# Reading a minibinder's interface with a Methylomonas ParB/Sulfiredoxin domain-containing protein

The binder covers a surface of this ParB/Sulfiredoxin domain-containing protein built from helices, a short strand and neighbouring loops, where hydrophobic side chains lie among charged ones.

Target sequence: MRFRTPRDDYDFDIPDEWWSFAELDQLVSTPGPYYPYKSADAVQIVLLSDIEPPQRSKAIEPFKKYKLVPLLLAFRSPECGLPPIQLVELEDAVYRYRVTNGYHRFYSSIAVGYSHAPAVLFPK

Starting binder, 64 residues: GIEDLPPEVRRAMEAALRAARSGASDEAPIEKFLRLRDEFRKSPDLSEAELYVLWFREVGDDDQ

Co-folded model of the target and the binder:
């Protein structure tokens, strides 16, 4: 299935069979605009449209099935305490934030229809 | 953590993680993981949500 990033800058694909493994043809994720999380640190709820889509070489497979499918299952589980994604704030840039850790969670959040993500901001 | 799982469950989890980390097959790690999920669903003492968090902490988000 094909998706677009929130500002339509990029397309990405998640194979249809991976959705079946995650039982996502009947997706009822947790309510709200972001995935279930737990953190000892201060968390900011950040718009996905403010985050620069992380990119990798076209020579590398965009996603790992063994990472992405369990994340989609976790999104359906309201008791899950996944860690927040890690961001740095950008200066004088089109996007406000860049992902330092959260590649699969960023794209999975878009794919399931979330508008936000729980995040921790790190200094550069 | 993983060390707190019942011994039989821990061994199955470690086998799934070894399959994932070996890179030998795209299908074997997810098949093993889904069998674990099914076992967690059957047991009143095990939480699916805990499995998903444990798995995520072991495999991480980004490739290095």
């Amino acid at each position: 299935m094909r998706f677009r990033t929130p500002r339509d800058d990029y397309d990405f694909d998640i194979p249809d069979e991976w959705w079946s493994f995650a039982e996502l043809d009947q997706l009822v994720s947790t309510p709200g605009p972001y995935y279930p999380y737990k953190s000892a640190d201060a968390v900011q709820i950040v718009l996905l449209s403010d985050i620069e889509p992380p990119q990798r070489s076209k020579a590398i497979e965009p996603f790992k099935k063994y990472k992405l499918v369990p994340l989609l299952l976790a999104f359906r589980s309201p008791e899950c305490g996944l860690p927040p994604i890690q961001l740095v704030e950008l200066e004088d840039a089109v996007y406000r934030y860049r992902v330092t850790n959260g590649y699969h969670r960023f794209y999975s959040s878009i794919a399931v229809g979330y508008s936000h993500a729980p995040a921790v901001l790190f200094p550069k | 953590g993983i060390e707190d799982l019942p011994p039989e469950v821990r061994r199955a989890m470690e086998a799934a993680l070894r399959a994932a980390r070996s890179g030998a097959s795209d299908e074997a790690p997810i098949e093993k993981f889904l069998r674990l999920r099914d076992e967690f669903r059957k047991s009143p003492d095990l939480s699916e949500a805990e499995l998903y968090v444990l798995w995520f902490r072991e495999v991480g988000d980004d490739d290095q």

Every structure and change in binding described here is computed, not measured. Each candidate makes substitutions in the parent, the best binder so far. Substitutions arrive in groups, so blame or credit for any one is an inference.

## Ile30 to Val, Phe33 to Trp, Val59 to Met

Suppose someone swapped these in. Would binding get an upgrade?

Result: No, a large predicted downgrade. In the binder's second helix, the shorter Val30 gives up target Val69 and Pro70 for Phe21 and Tyr66, while Trp33 adds Leu73. In the third helix, Met59 loses a backbone hydrogen bond to target Lys67.

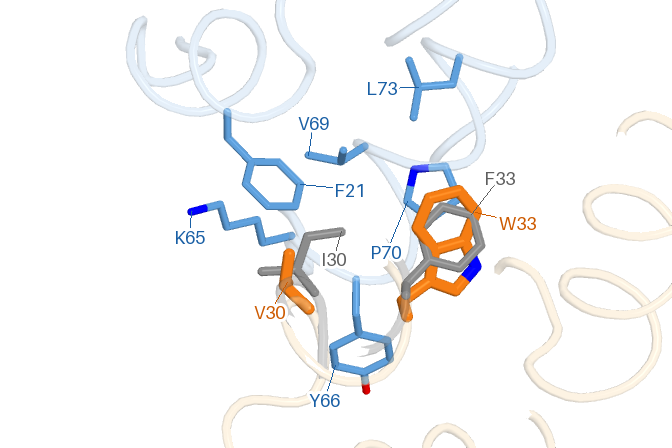
Ile30 to Val and Phe33 to Trp near target Tyr66 and Pro70, with old side chains gray, new ones orange and target residues blue. These views use one predicted model apiece and draw its polar contacts as dashes; the description keeps to bonds found in a majority of the models.

## Ala49 to Ser, Tyr52 to Asn, Asp62 to Asn

Is this candidate a poorer binder than the parent?

Result: Yes, it is predicted to be far poorer. The third helix's Tyr52 lay against target Leu73, Ala74, Ser77 and Cys80; small, polar Asn keeps only Ala74 and a bond to the Cys80 backbone. Hydrogen bonds from Ser49 to target Glu79 and Asn62 to target Asn101 apparently cannot compensate.

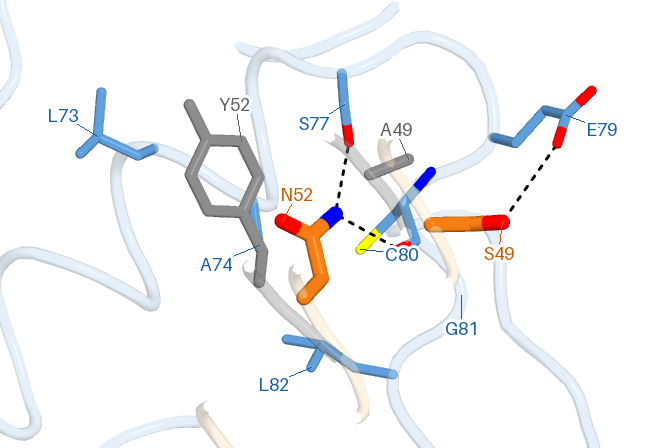
Tyr52 to Asn and Ala49 to Ser beside target Leu73, Ala74 and Glu79.

## Ala49 to Ser, Phe56 to Thr, Asp63 to Pro

Imagine a binder differing from the parent only here. How would its affinity compare?

Result: Higher predicted affinity, making this the new parent. Thr56 keeps target Leu82, Pro83 and Arg105 but releases Leu71, and Ser49 touches Cys80. In the binder's tail, Pro63 trades salt bridges for contact with target Thr100. Binder Asp61 gains backbone bonds to target Gly102 and Tyr103, suggesting a better-seated tail.

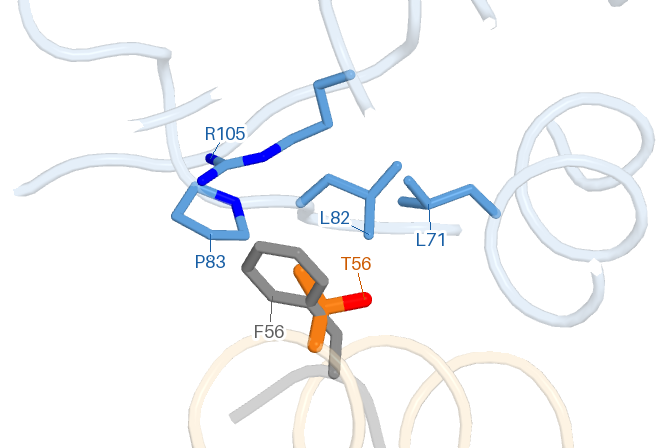
Phe56 to Thr among target Leu71, Leu82, Pro83 and Arg105.

## Ser49 to His, Arg57 to Ile, Asp61 to Lys

Does this candidate gain or lose affinity?

Result: It loses affinity in the prediction. Asp61 bonded to the target backbone from Gly102 to Arg105 and paired with Arg105's positive charge; Lys, itself positive, finds no lasting partner. His49 bonds to target Ser77, and Ile57 retains Pro83.

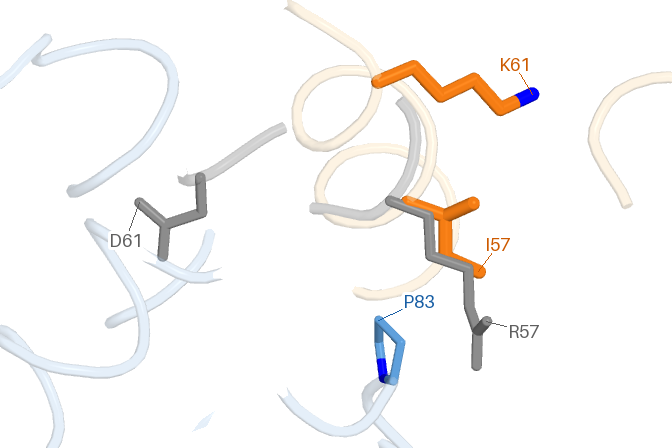
Asp61 to Lys and Arg57 to Ile with target Pro83, the old binder overlaid on the new pose.

## Leu34 to Phe, Asp61 to Glu, Gln64 to Lys

If the parent acquires these, which way would binding move?

Result: Sharply downward, by prediction. Glu61 keeps the salt bridge to target Arg105 but loses several backbone bonds, so its extra length may fit poorly. Phe34 reaches target Val69 and Leu73, while Lys64 makes no stable contact.

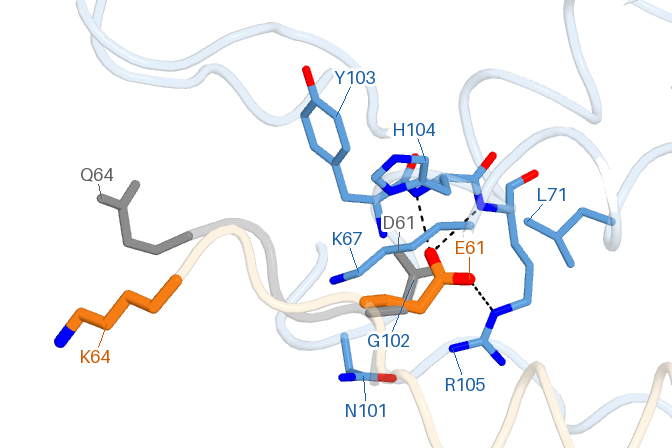
Asp61 to Glu and Gln64 to Lys near target Gly102 through Arg105.

## Phe33 to Val, Asp62 to Trp

Does this pair strengthen the binder's hold?

Result: No, predicted binding is much weaker. Val removes the ring resting on target Pro70, and Trp adds bulk where Asp62 only grazed the target. The candidate cannot be placed reliably, so its contacts offer no explanation.

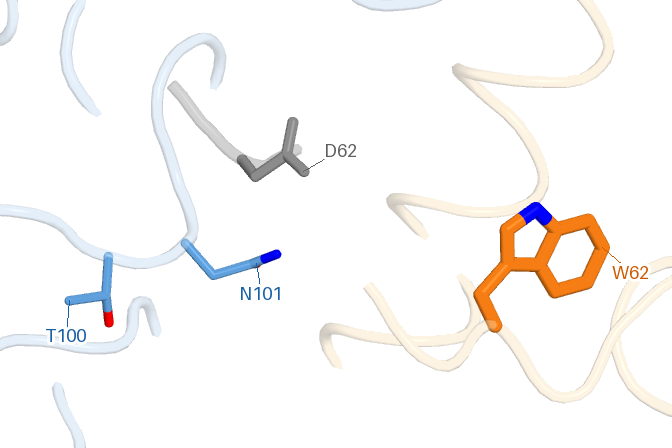
Asp62 to Trp near target Thr100 and Asn101, overlaid on the parent's pose.

## Ala20 to Ser, Glu27 to Asp, Ile30 to Leu

Would swapping these in be an upgrade?

Result: No, a steep computed downgrade. Ser20, in the first helix, still touches target Tyr66, and Asp27 still pairs with Lys65. Leu30 loses target Pro70, and binder Thr56 loses target Pro83 and Arg105, but these shifts hardly explain so large a drop.

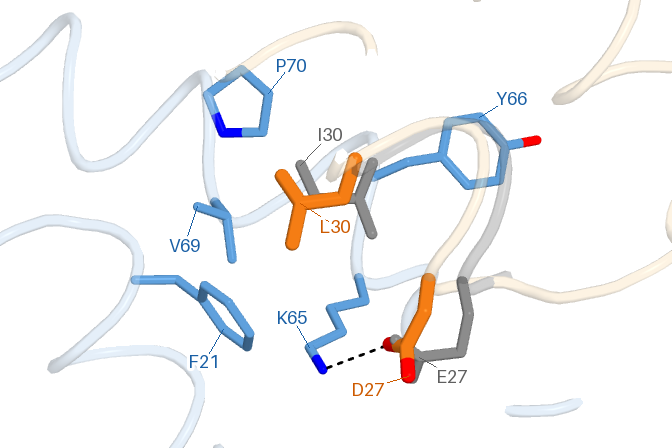
Ile30 to Leu and Glu27 to Asp near target Phe21, Lys65 and Pro70.

## Val53 to Arg, Asp62 to Asn

Is this a poorer binder than the parent?

Result: No, it is predicted to bind better and becomes the parent. Arg53 only brushes the target loop where Val touched Gly81 and Leu82. Asn62 hydrogen-bonds to target Asn101 and, through its backbone, Arg56, the likelier benefit. With Ser49 and Asn62 both now accepted, Asn52 looks responsible for their earlier poor showing.

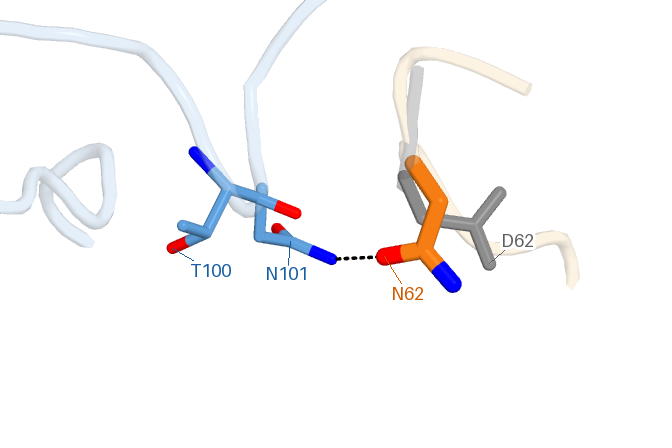
Asp62 to Asn beside target Thr100 and Asn101.

## Glu27 to His, Leu34 to Ile

With only these differences, how would affinity compare?

Result: Predicted affinity is roughly unchanged, and the parent stays. His27 loses the salt bridge to target Lys65 but also the repulsion from Glu17, which may cancel out. Ile34, like Leu, only skims target Phe21 and Leu73.

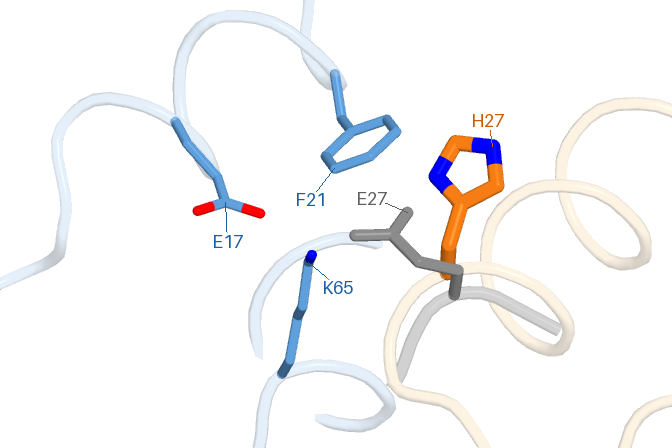
Glu27 to His among target Glu17, Phe21 and Lys65.

## Ile30 to Leu, Thr56 to Glu, Val59 to Phe

Is affinity gained or lost here?

Result: Much is lost, in the model. Leu30 adds target Pro70, and Glu56 forms a salt bridge with Arg105. However, binder Asp61 loses its bond to that arginine's backbone, perhaps through competition, and Phe59 loses the backbone bond to target Lys67, as Met did.

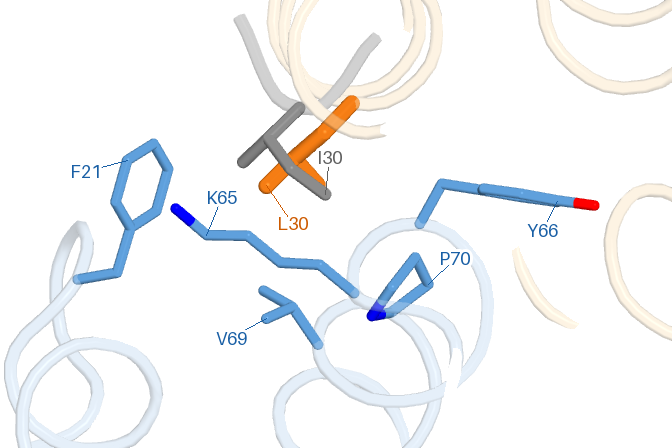
Ile30 to Leu near target Tyr66, Val69 and Pro70.

## Ile30 to Arg, Tyr52 to Trp, Thr56 to Ser

Which direction would these move binding?

Result: Far downward, the prediction says, with no trustworthy pose. Arg30 plausibly suits neither the hydrophobic target Phe21 and Val69 nor the positive Lys65. Trp52 adds bulk and Ser56 removes a methyl group, with unknown effects.

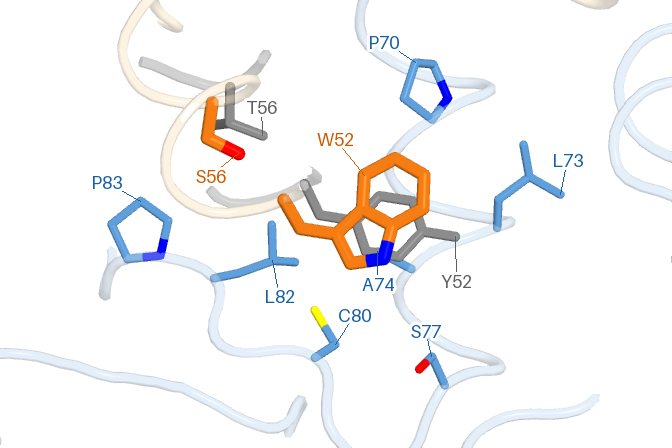
Tyr52 to Trp and Thr56 to Ser near target Leu73, Ala74 and Pro83.

## Leu34 to Tyr, Arg37 to Thr, Asp61 to Gly

Do these tighten the binder's grip?

Result: No, modelled binding weakens greatly, and the placement is uncertain. Gly61 removes the carboxylate that engaged target Arg105, Thr37 removes the charge paired with target Glu23, and Tyr34 enlarges a marginal contact.

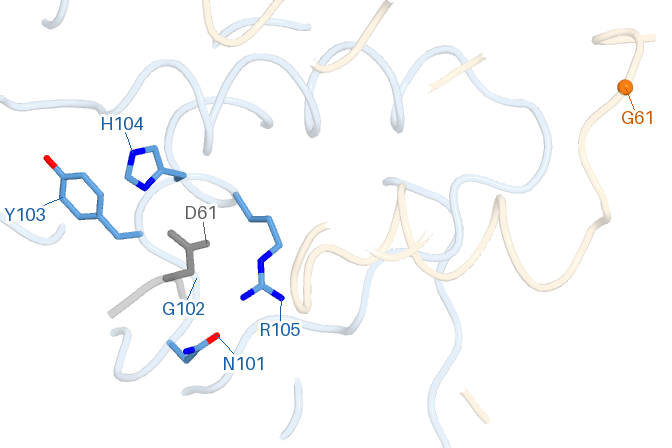
Asp61 to Gly beside target Asn101 through Arg105, overlaid on the parent's pose.

## Asp26 to Val, Glu27 to Lys, Arg37 to Lys

Suppose these go in. Is that an upgrade?

Result: No, a large expected downgrade. Lys27 and Lys37 lose the salt bridges to target Lys65 and Glu23, and Val26 stays peripheral. Since His27 was tolerated, a positive charge near target Lys65 may matter more than the missing bridge.

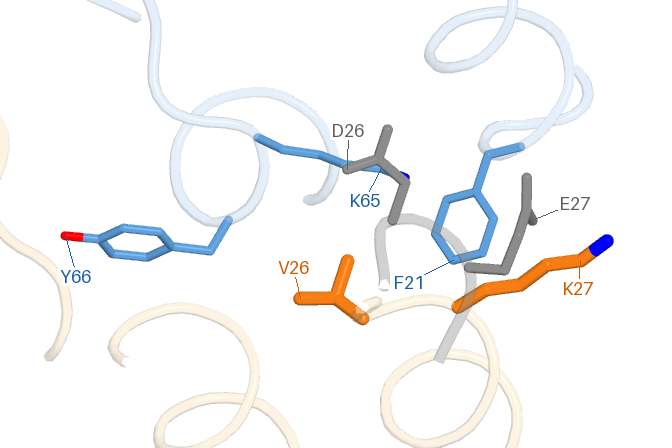
Glu27 to Lys and Asp26 to Val near target Lys65, the old binder overlaid on the new pose.

## Pro29 to Val, Ile30 to Phe, Tyr52 to Phe

Does this candidate bind more poorly than the parent?

Result: No, it is a better predicted binder and the new parent. Val29 settles against target Tyr66, which Pro only grazed. Phe30 presents a larger hydrophobic face to Ile's former partners, and Phe52 keeps target Leu73 and Ala74 without a hydroxyl. Binder Asp26 gains bonds to the backbone of target Lys65 and Tyr66, suggesting a snugger second helix.

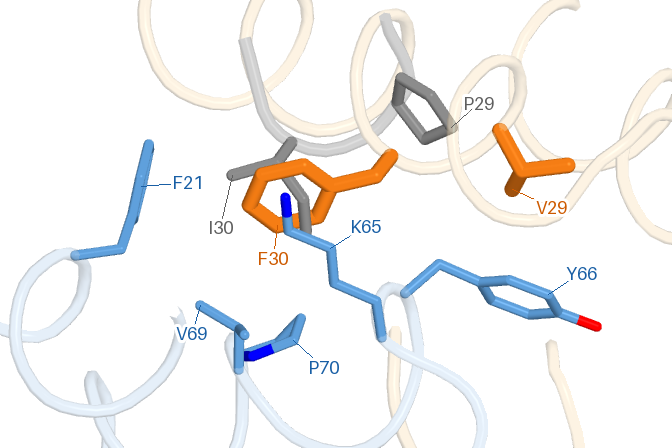
Ile30 to Phe and Pro29 to Val against target Phe21, Tyr66 and Val69.

## Ser49 to Asp, Phe52 to Val

Imagine just these changes. How would affinity compare?

Result: Computed affinity is lower. Val52 touches target Pro70, Ala74 and Cys80 but loses Leu73, as Asn did. Asp49 moves its hydrogen bond from target Glu79 to Ser77 and sits against Glu79's like charge.

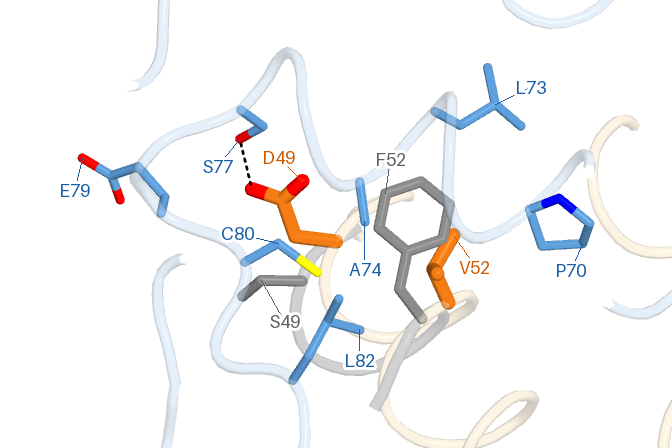
Phe52 to Val and Ser49 to Asp near target Leu73, Ser77 and Glu79.

## Asp61 to Ser, Asn62 to Leu

Does this pair gain or lose affinity?

Result: It is predicted to lose affinity. Uncharged Ser61 abandons the whole network with target Gly102 through Arg105, the probable cause. Leu62's backbone bonds to target Lys67 instead of Arg56.

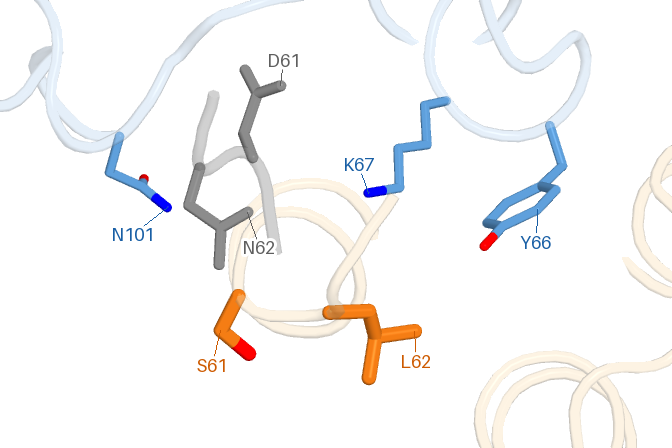
Asp61 to Ser and Asn62 to Leu near target Lys67 and Asn101, the old binder overlaid on the new pose.

## Arg37 to Phe, Ser49 to Arg, Trp55 to Leu

Where would binding go with these?

Result: Steeply down, in the model. Leu55 keeps target Pro70 but loses Trp's packing and hydrogen bond with Tyr66. Arg49 pairs with target Glu79 yet approaches the positive Lys38, and Phe37 adds Pro70.

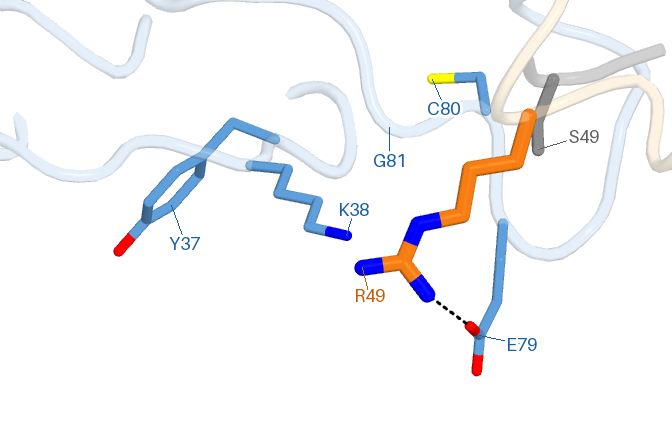
Ser49 to Arg near target Lys38 and Glu79.

## What this target wants

The best design, predicted to bind far better than the start, carries Val29, Phe30, Ser49, Phe52, Arg53, Thr56, Asn62 and Pro63.

Final sequence: GIEDLPPEVRRAMEAALRAARSGASDEAVFEKFLRLRDEFRKSPDLSESELFRLWTREVGDNPQ

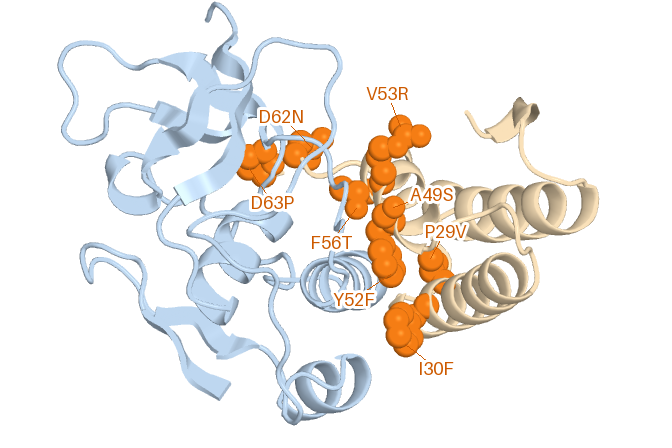
The final complex, target pale blue and binder pale orange, with side chains changed from the start as orange spheres.

The predictions favor aromatic binder residues over the target's helical patch: Phe30 on Phe21 and Val69, Phe33 on Pro70, Phe52 on Leu73, and Trp55 on Tyr66. They also favor compact side chains at binder positions 49, 56 and 59.

In the tail, they favor Asp61, whose short, negative side chain suits the target backbone around Arg105; every candidate replacing it fares worse. Asn62 and Pro63 accompany improvements.

They argue against positive charges facing target Lys65 or Arg105, against removing the binder's aromatic rings at 33, 52 or 55, and against bulk at 59, though no substitution is tested alone.